User: What surface does this 64-residue minibinder cover on large ribosomal subunit protein eL31?

Target: MAPAKKGGEKKKGCFAINEVVTREYTINIHKRIHGVGFKKRAPRALKEIRKFAMKEMGTPDVRIDTRLNKAVWAKGIRNVPYRIRVRLSRKRNEDEDSPNKLYTLVTYVPVTTFKNLQTVNVDEN

Starting binder: GMTKAELREEIFLYKIYLRDQKKVLKEALAAGDSPENLKKIKTKKGNIRYLKREIKKFKEELAQ

The two are predicted to dock like this:
Amino acid sequence: MAPAKKGGEKKKGCFAINEVVTREYTINIHKRIHGVGFKKRAPRALKEIRKFAMKEMGTPDVRIDTRLNKAVWAKGIRNVPYRIRVRLSRKRNEDEDSPNKLYTLVTYVPVTTFKNLQTVNVDEN
Amino acid sequence: GMTKAELREEIFLYKIYLRDQKKVLKEALAAGDSPENLKKIKTKKGNIRYLKREIKKFKEELAQ
Repeated sequence: MAPAKKGGEKKKGCFAINEVVTREYTINIHKRIHGVGFKKRAPRALKEIRKFAMKEMGTPDVRIDTRLNKAVWAKGIRNVPYRIRVRLSRKRNEDEDSPNKLYTLVTYVPVTTFKNLQTVNVDEN
Repeated sequence: GMTKAELREEIFLYKIYLRDQKKVLKEALAAGDSPENLKKIKTKKGNIRYLKREIKKFKEELAQ
């Protein structure tokens, strides 16, 4: 019997919910907070990053690393980065009593340029 | 208006932001007086003032 789904490249729209996986993304913050009042840009940017992570990783439990929080707030409340490179890591929740077995950690990836940066899968390497 | 659950969520998140800004300010105050560092101190003090004010507003609304 031939292996199912064994081509050169795996073509799944998302990983299984039980998989520990890590991917890097570039998030267009400016597009996601368009129209938001100037006095709430930094908190809203973090909220949009959380929403992005929930959508991409399929976990309601999303945790923002301190370095990412510092990067978004670096230039004050109103001056948020246009784009930000992040690493989304779906990990096992150590709290047995949590309603969620998995959570997503969002970490900051410092870059000097966003040119030619694409979404990459880290754990498969 | 926000529900009480939404207010609790906002307070939780804003306290995390505040804690992190305080850490950065503490580090900046211990560093030298470069123009970049002095600007960082000013920015963090502004962020902290804003966060404290917003947390207070959320807590007052939650208590209603």

Model: Its two helices cover a hydrophobic patch formed by the target's Pro43, Leu46, Trp73 and Ile77, bordered by Lys47, Arg50, Thr66, Asn69 and Lys70. All structures and outcomes here are computed predictions, untested by experiment. Each mutant is made from and compared with the template, the best design so far.

User: Does Glu9Ala leave affinity intact?

Model: No, predicted affinity drops. Glu9, on the binder's first helix, forms a salt bridge with target Arg50. Alanine cannot supply that charge, and the mutant has no reliable placement.

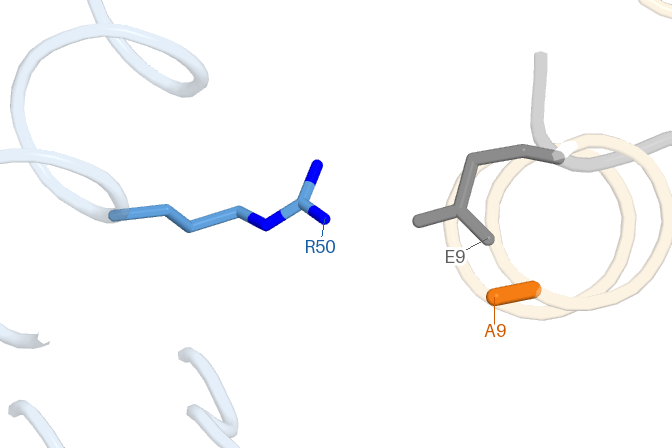
Glu9Ala beside target Arg50, with the old side chain gray, the new one orange and target residues blue. In every panel, a dashed line is a polar contact in that particular model; the text follows the consensus of the predictions, so the two can differ.

User: Would Leu51Trp bind more weakly or more strongly?

Model: Far more weakly, the predictions say. Leu51, on the binder's second helix, rests against target Trp73. The mutant cannot be docked with confidence, perhaps because tryptophan is too bulky here.

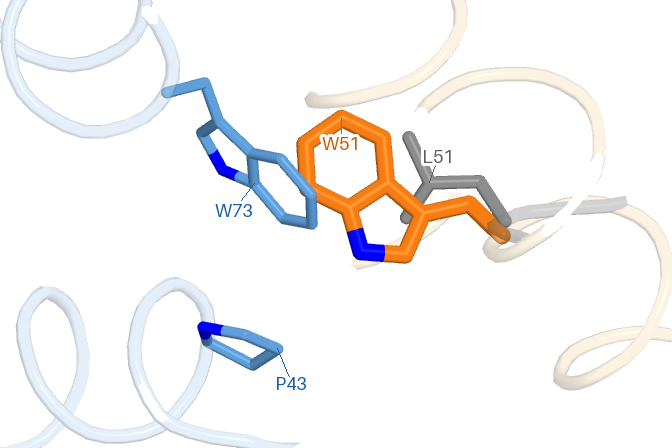
Leu51Trp laid onto the template's pose, with target Pro43 and Trp73.

User: How is binding affected by Val24Phe?

Model: Predicted binding improves greatly, and this becomes the template. On the first helix, valine reaches only target Lys70, while phenylalanine also covers Thr66. That broader packing apparently outweighs losing binder Lys44's hydrogen bond to the target Trp73 backbone and binder Asn47's contact with target Gly76.

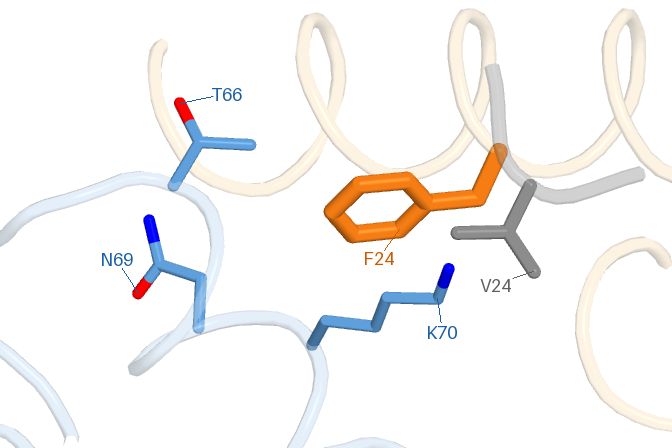
Val24Phe with target Thr66, Asn69 and Lys70.

User: Suppose I introduce Tyr17Met and Asn47Leu. What happens?

Model: Predicted binding decreases, so the template stays. Methionine keeps the first-helix tyrosine's contacts with target Pro43, Leu46 and Trp73. Leucine, on the second helix, still touches Trp73 but cannot make asparagine's hydrogen bond to its backbone. Either replacement could be responsible.

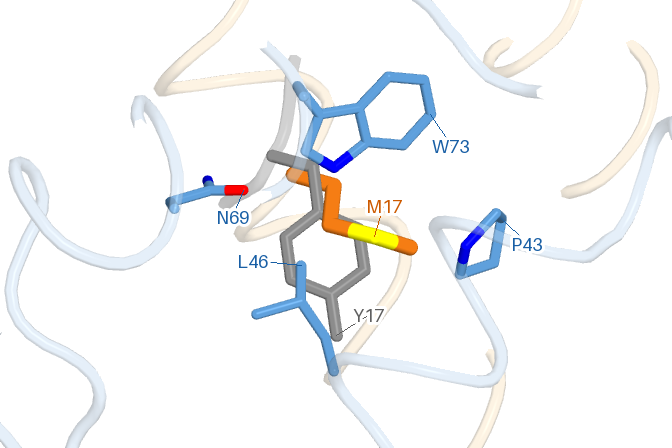
Tyr17Met with target Pro43, Leu46, Asn69 and Trp73.

User: Following Tyr14Phe and Gln21His, how does the binder compare with the template?

Model: It is predicted to bind comparably, and neither replacement is kept. Both first-helix positions retain their partners, target Pro43 for position 14 and target Trp73 for position 21. The tyrosine hydroxyl seems dispensable.

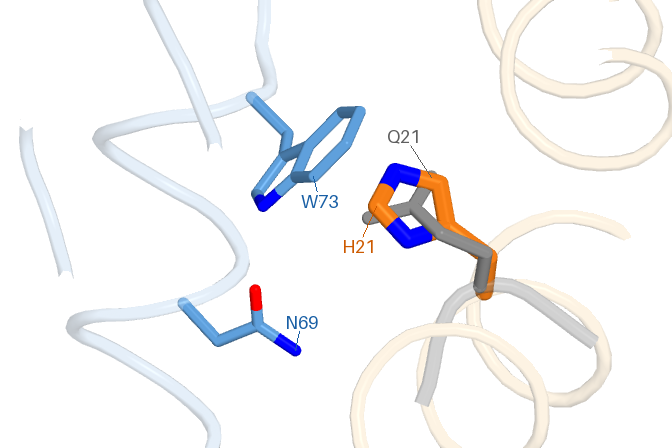
Gln21His with target Asn69 and Trp73.

User: Does Tyr14Val preserve affinity?

Model: No, computed affinity falls sharply. The contact with target Pro43 disappears, suggesting that valine lacks the reach of either aromatic ring. Binder Lys57 also ends up near target Lys40, where the like charges may repel.

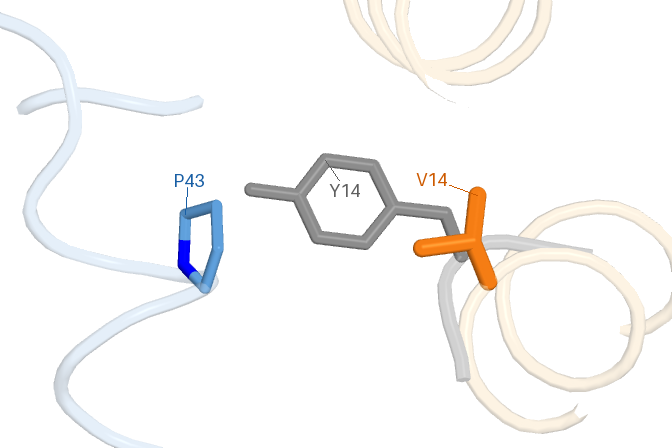
Tyr14Val with target Pro43.

User: Would Lys44His make binding weaker or stronger?

Model: Stronger, by prediction, and it joins the template. The second-helix lysine only grazes target Ala74, and histidine has no persistent partner, so the contacts do not explain the gain.

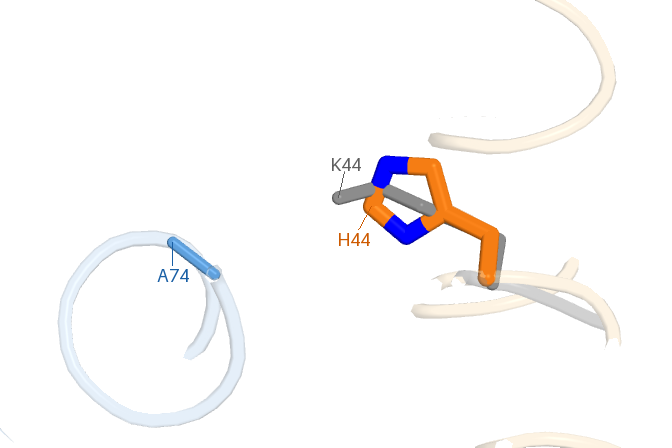
Lys44His with target Ala74.

User: What does Asp20Ser do to binding?

Model: It greatly weakens modelled binding. The first-helix aspartate lies against target Thr66 and hydrogen-bonds to Asn69. Serine merely brushes Asn69 and is probably too small to fill this spot.

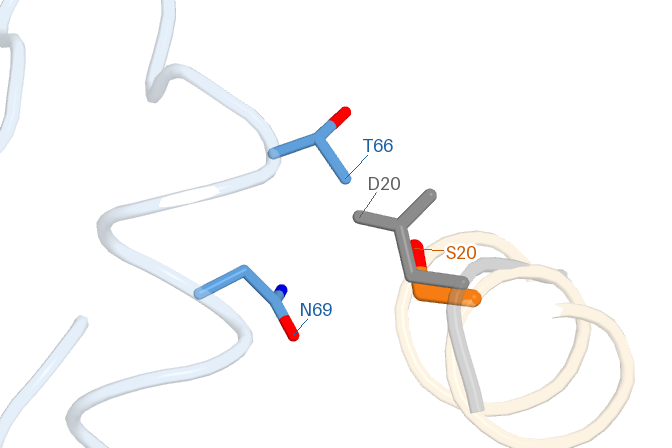
Asp20Ser with target Thr66 and Asn69.

User: What happens if I introduce Tyr17Phe and Leu51Tyr?

Model: Predicted binding decreases steeply. In the template, binder Tyr17 touches target Leu46, Asn69 and Trp73, and binder Leu51 also meets that tryptophan. No dependable pose emerges for the mutant. Crowding at position 51 is plausible, but this pair cannot separate the two effects.

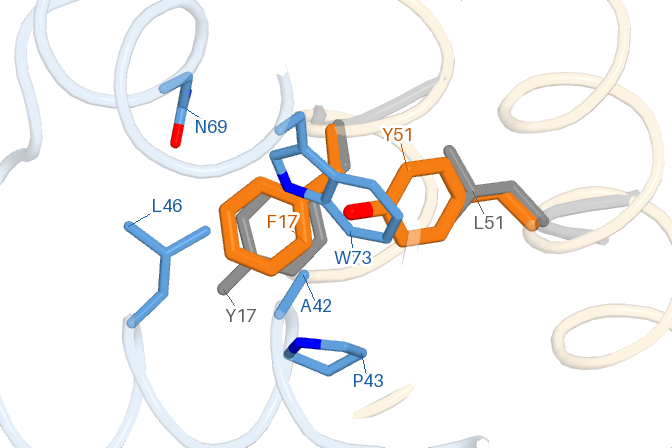
Tyr17Phe and Leu51Tyr laid onto the template's pose, with target Pro43, Leu46, Asn69 and Trp73.

User: After Tyr17Leu and Phe24Gln, how does the binder compare?

Model: It is expected to bind far worse, and its placement is uncertain. Two rings go at once, one against target Leu46, Asn69 and Trp73, the other against target Thr66 and Lys70. Lost packing is a likely cause, though each replacement's share is unknown.

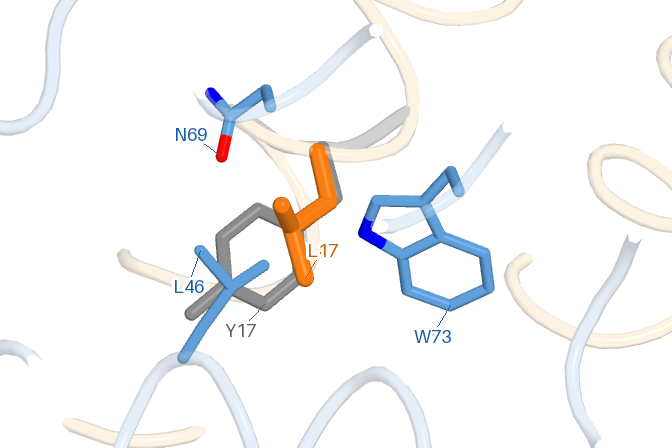
Tyr17Leu laid onto the template's pose, with target Leu46, Asn69 and Trp73.

User: Do Leu13Tyr and Tyr50Phe leave affinity unchanged?

Model: No, predicted affinity actually increases, and both enter the template. On the first helix, Tyr13 keeps leucine's contact with target Arg50 and adds a hydrogen bond to the target Val62 backbone. On the second, Phe50 gives up a hydrogen bond to the target Lys39 backbone but touches target Lys40 and Pro43 as well as Trp73 and Ile77.

Target Arg50 also gains a salt bridge from binder Glu10 and a hydrogen bond from binder Tyr17, while binder Glu54 pairs with target Lys40. Neither replacement can be credited alone.

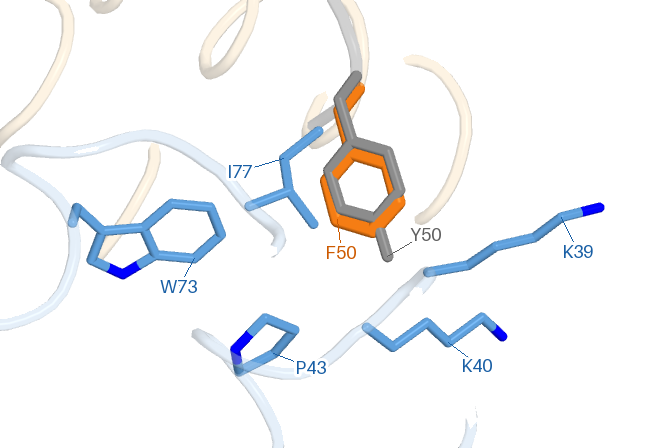
Tyr50Phe with target Lys39, Lys40, Pro43, Trp73 and Ile77.

User: Would the Phe50Leu mutant be weaker or stronger?

Model: Weaker, as modelled. Of phenylalanine's four target partners, leucine retains only Ile77, suggesting that it takes a ring to span them. Binder Tyr13's hydrogen bond is among the other losses, although binder Glu27 gains a salt bridge to target Lys70.

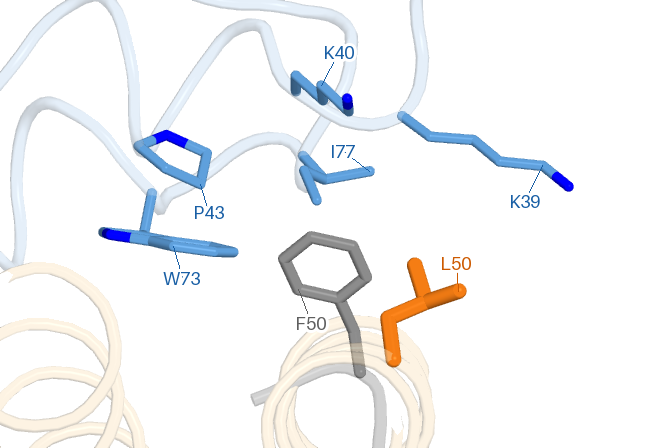
Phe50Leu with target Lys40, Pro43, Trp73 and Ile77.

User: How do Tyr13Leu and Phe24Ala affect binding?

Model: Very negatively, in the predictions. Leucine still meets target Arg50 but cannot hydrogen-bond to Val62, while alanine loses target Thr66 and hardly reaches Lys70. Binder Glu10 and Tyr17 also lose their links to target Arg50. Both replacements may contribute.

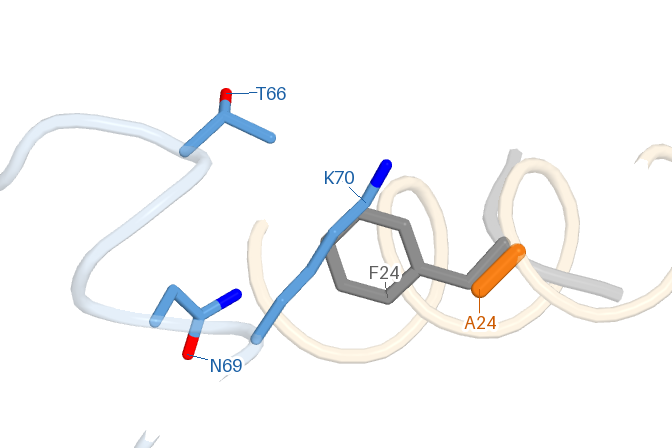
Phe24Ala with target Thr66, Asn69 and Lys70.

User: Say I introduce Leu51Tyr alone. What happens?

Model: Computed binding decreases sharply, with no trustworthy pose. As with tryptophan, a large ring probably cannot fit where leucine meets target Trp73. This could by itself account for the earlier result with Tyr17Phe, whose own effect remains unknown.

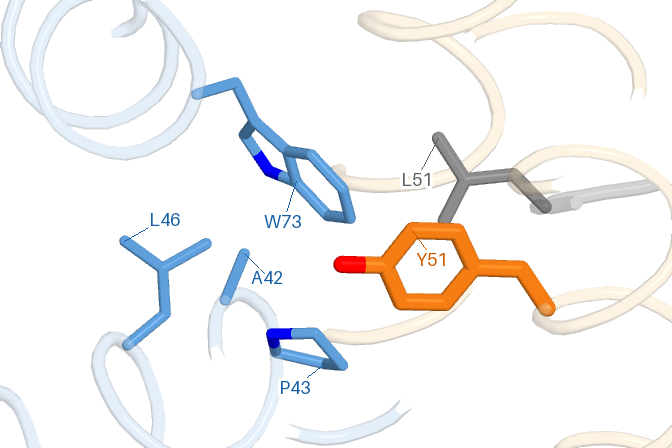
Leu51Tyr with target Ala42, Pro43, Leu46 and Trp73.

User: Following Leu51Val, how does the binder compare?

Model: Predicted binding is comparable, and the template keeps leucine. Valine maintains the contact with target Trp73, so a smaller aliphatic side chain appears sufficient.

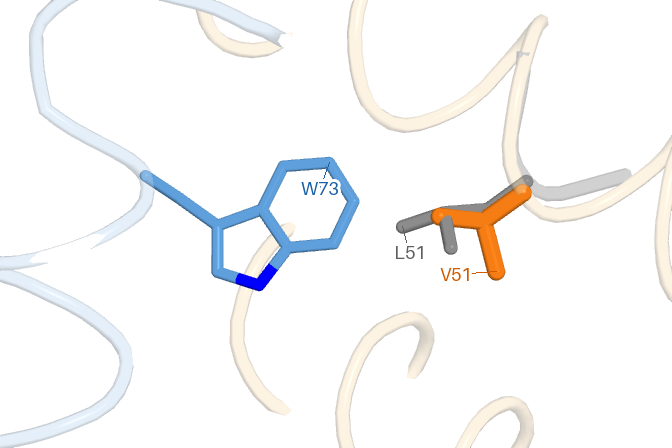
Leu51Val with target Trp73.

User: Does Tyr17Trp leave affinity intact?

Model: Yes, predicted affinity holds, and the template is unchanged. Tryptophan still covers target Pro43, Leu46 and Trp73, but loses the Asn69 contact and the hydrogen bond to Arg50. Its larger surface may offset these and a few losses at neighboring positions.

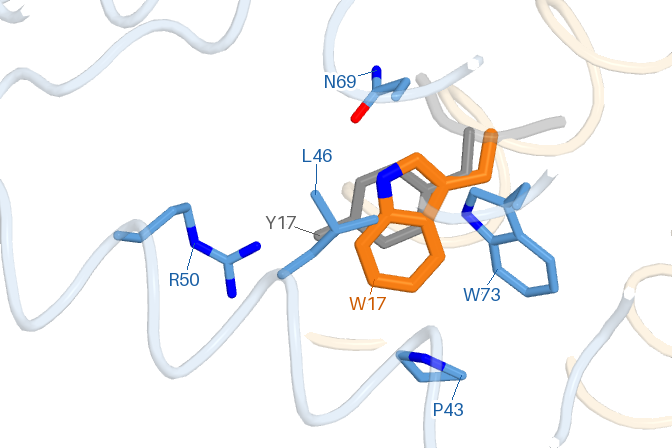
Tyr17Trp with target Pro43, Leu46, Arg50, Asn69 and Trp73.

User: Would Asn47Phe weaken or strengthen binding?

Model: It is predicted to weaken it greatly. Phenylalanine touches target Trp73, Gly76 and Ile77 but forfeits the hydrogen bond to the Trp73 backbone, as leucine does. Its bulk also seems to disturb its neighbors: binder Phe50 loses target Lys40 and Ile77, binder Glu54 loses its salt bridge, and binder Arg53 nears the like charge of target Lys39.

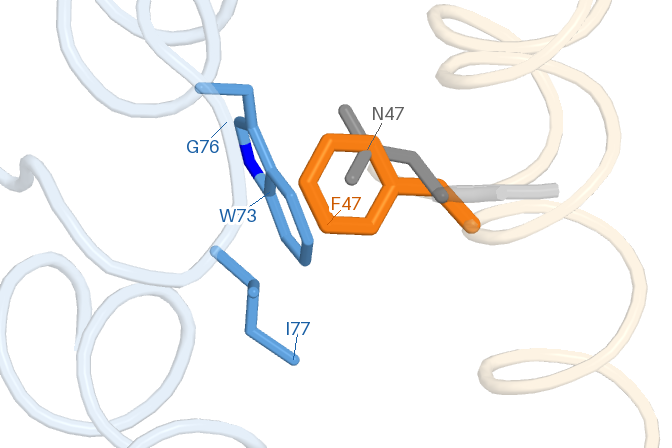
Asn47Phe with target Trp73, Gly76 and Ile77.

User: How is binding affected by Asp20Leu?

Model: Hardly at all in the predictions, so aspartate stays. Leucine loses the target Thr66 contact and leans against Asn69 instead of hydrogen-bonding to it. Packing can apparently substitute for that bond, whereas serine offers little of either.

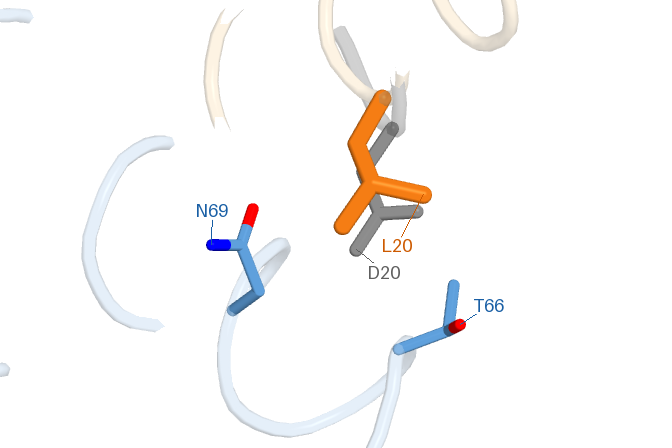
Asp20Leu with target Thr66 and Asn69.

User: Which design is best overall?

Model: The template carrying Leu13Tyr, Val24Phe, Lys44His and Tyr50Phe, predicted to bind far better than the start: GMTKAELREEIFYYKIYLRDQKKFLKEALAAGDSPENLKKIKTHKGNIRFLKREIKKFKEELAQ

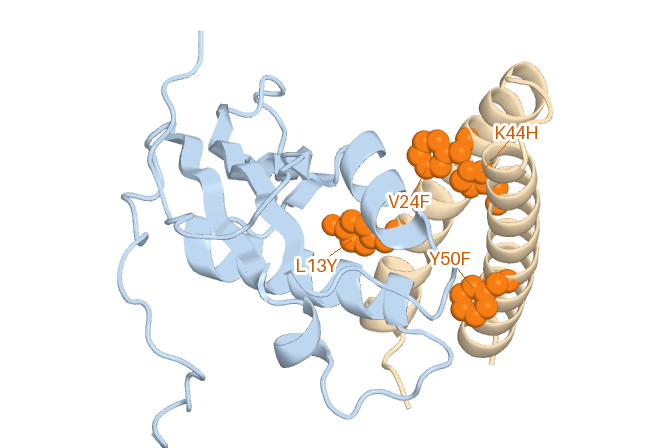
The final complex, with the target pale blue, the binder pale orange and side chains that differ from the start as orange spheres.

User: What does this target want from a binder?

Model: The predictions favor aromatic rings at binder positions 14, 17 and 50 over the patch around target Pro43 and Trp73, and phenylalanine at 24 across target Thr66 and Lys70. Against target Trp73, they favor leucine or valine at binder position 51 and a hydrogen-bonding asparagine at 47, with glutamine or histidine at 21.

At the rim, they favor aspartate or leucine at binder position 20, and binder Glu9 facing target Arg50. Binder Glu10 and Glu54 add salt bridges and Tyr13 reaches the target backbone, though none of these three is tested alone.

They argue against large rings at binder positions 47 and 51, removing the charge at 9, and small side chains at 14, 20 and 24.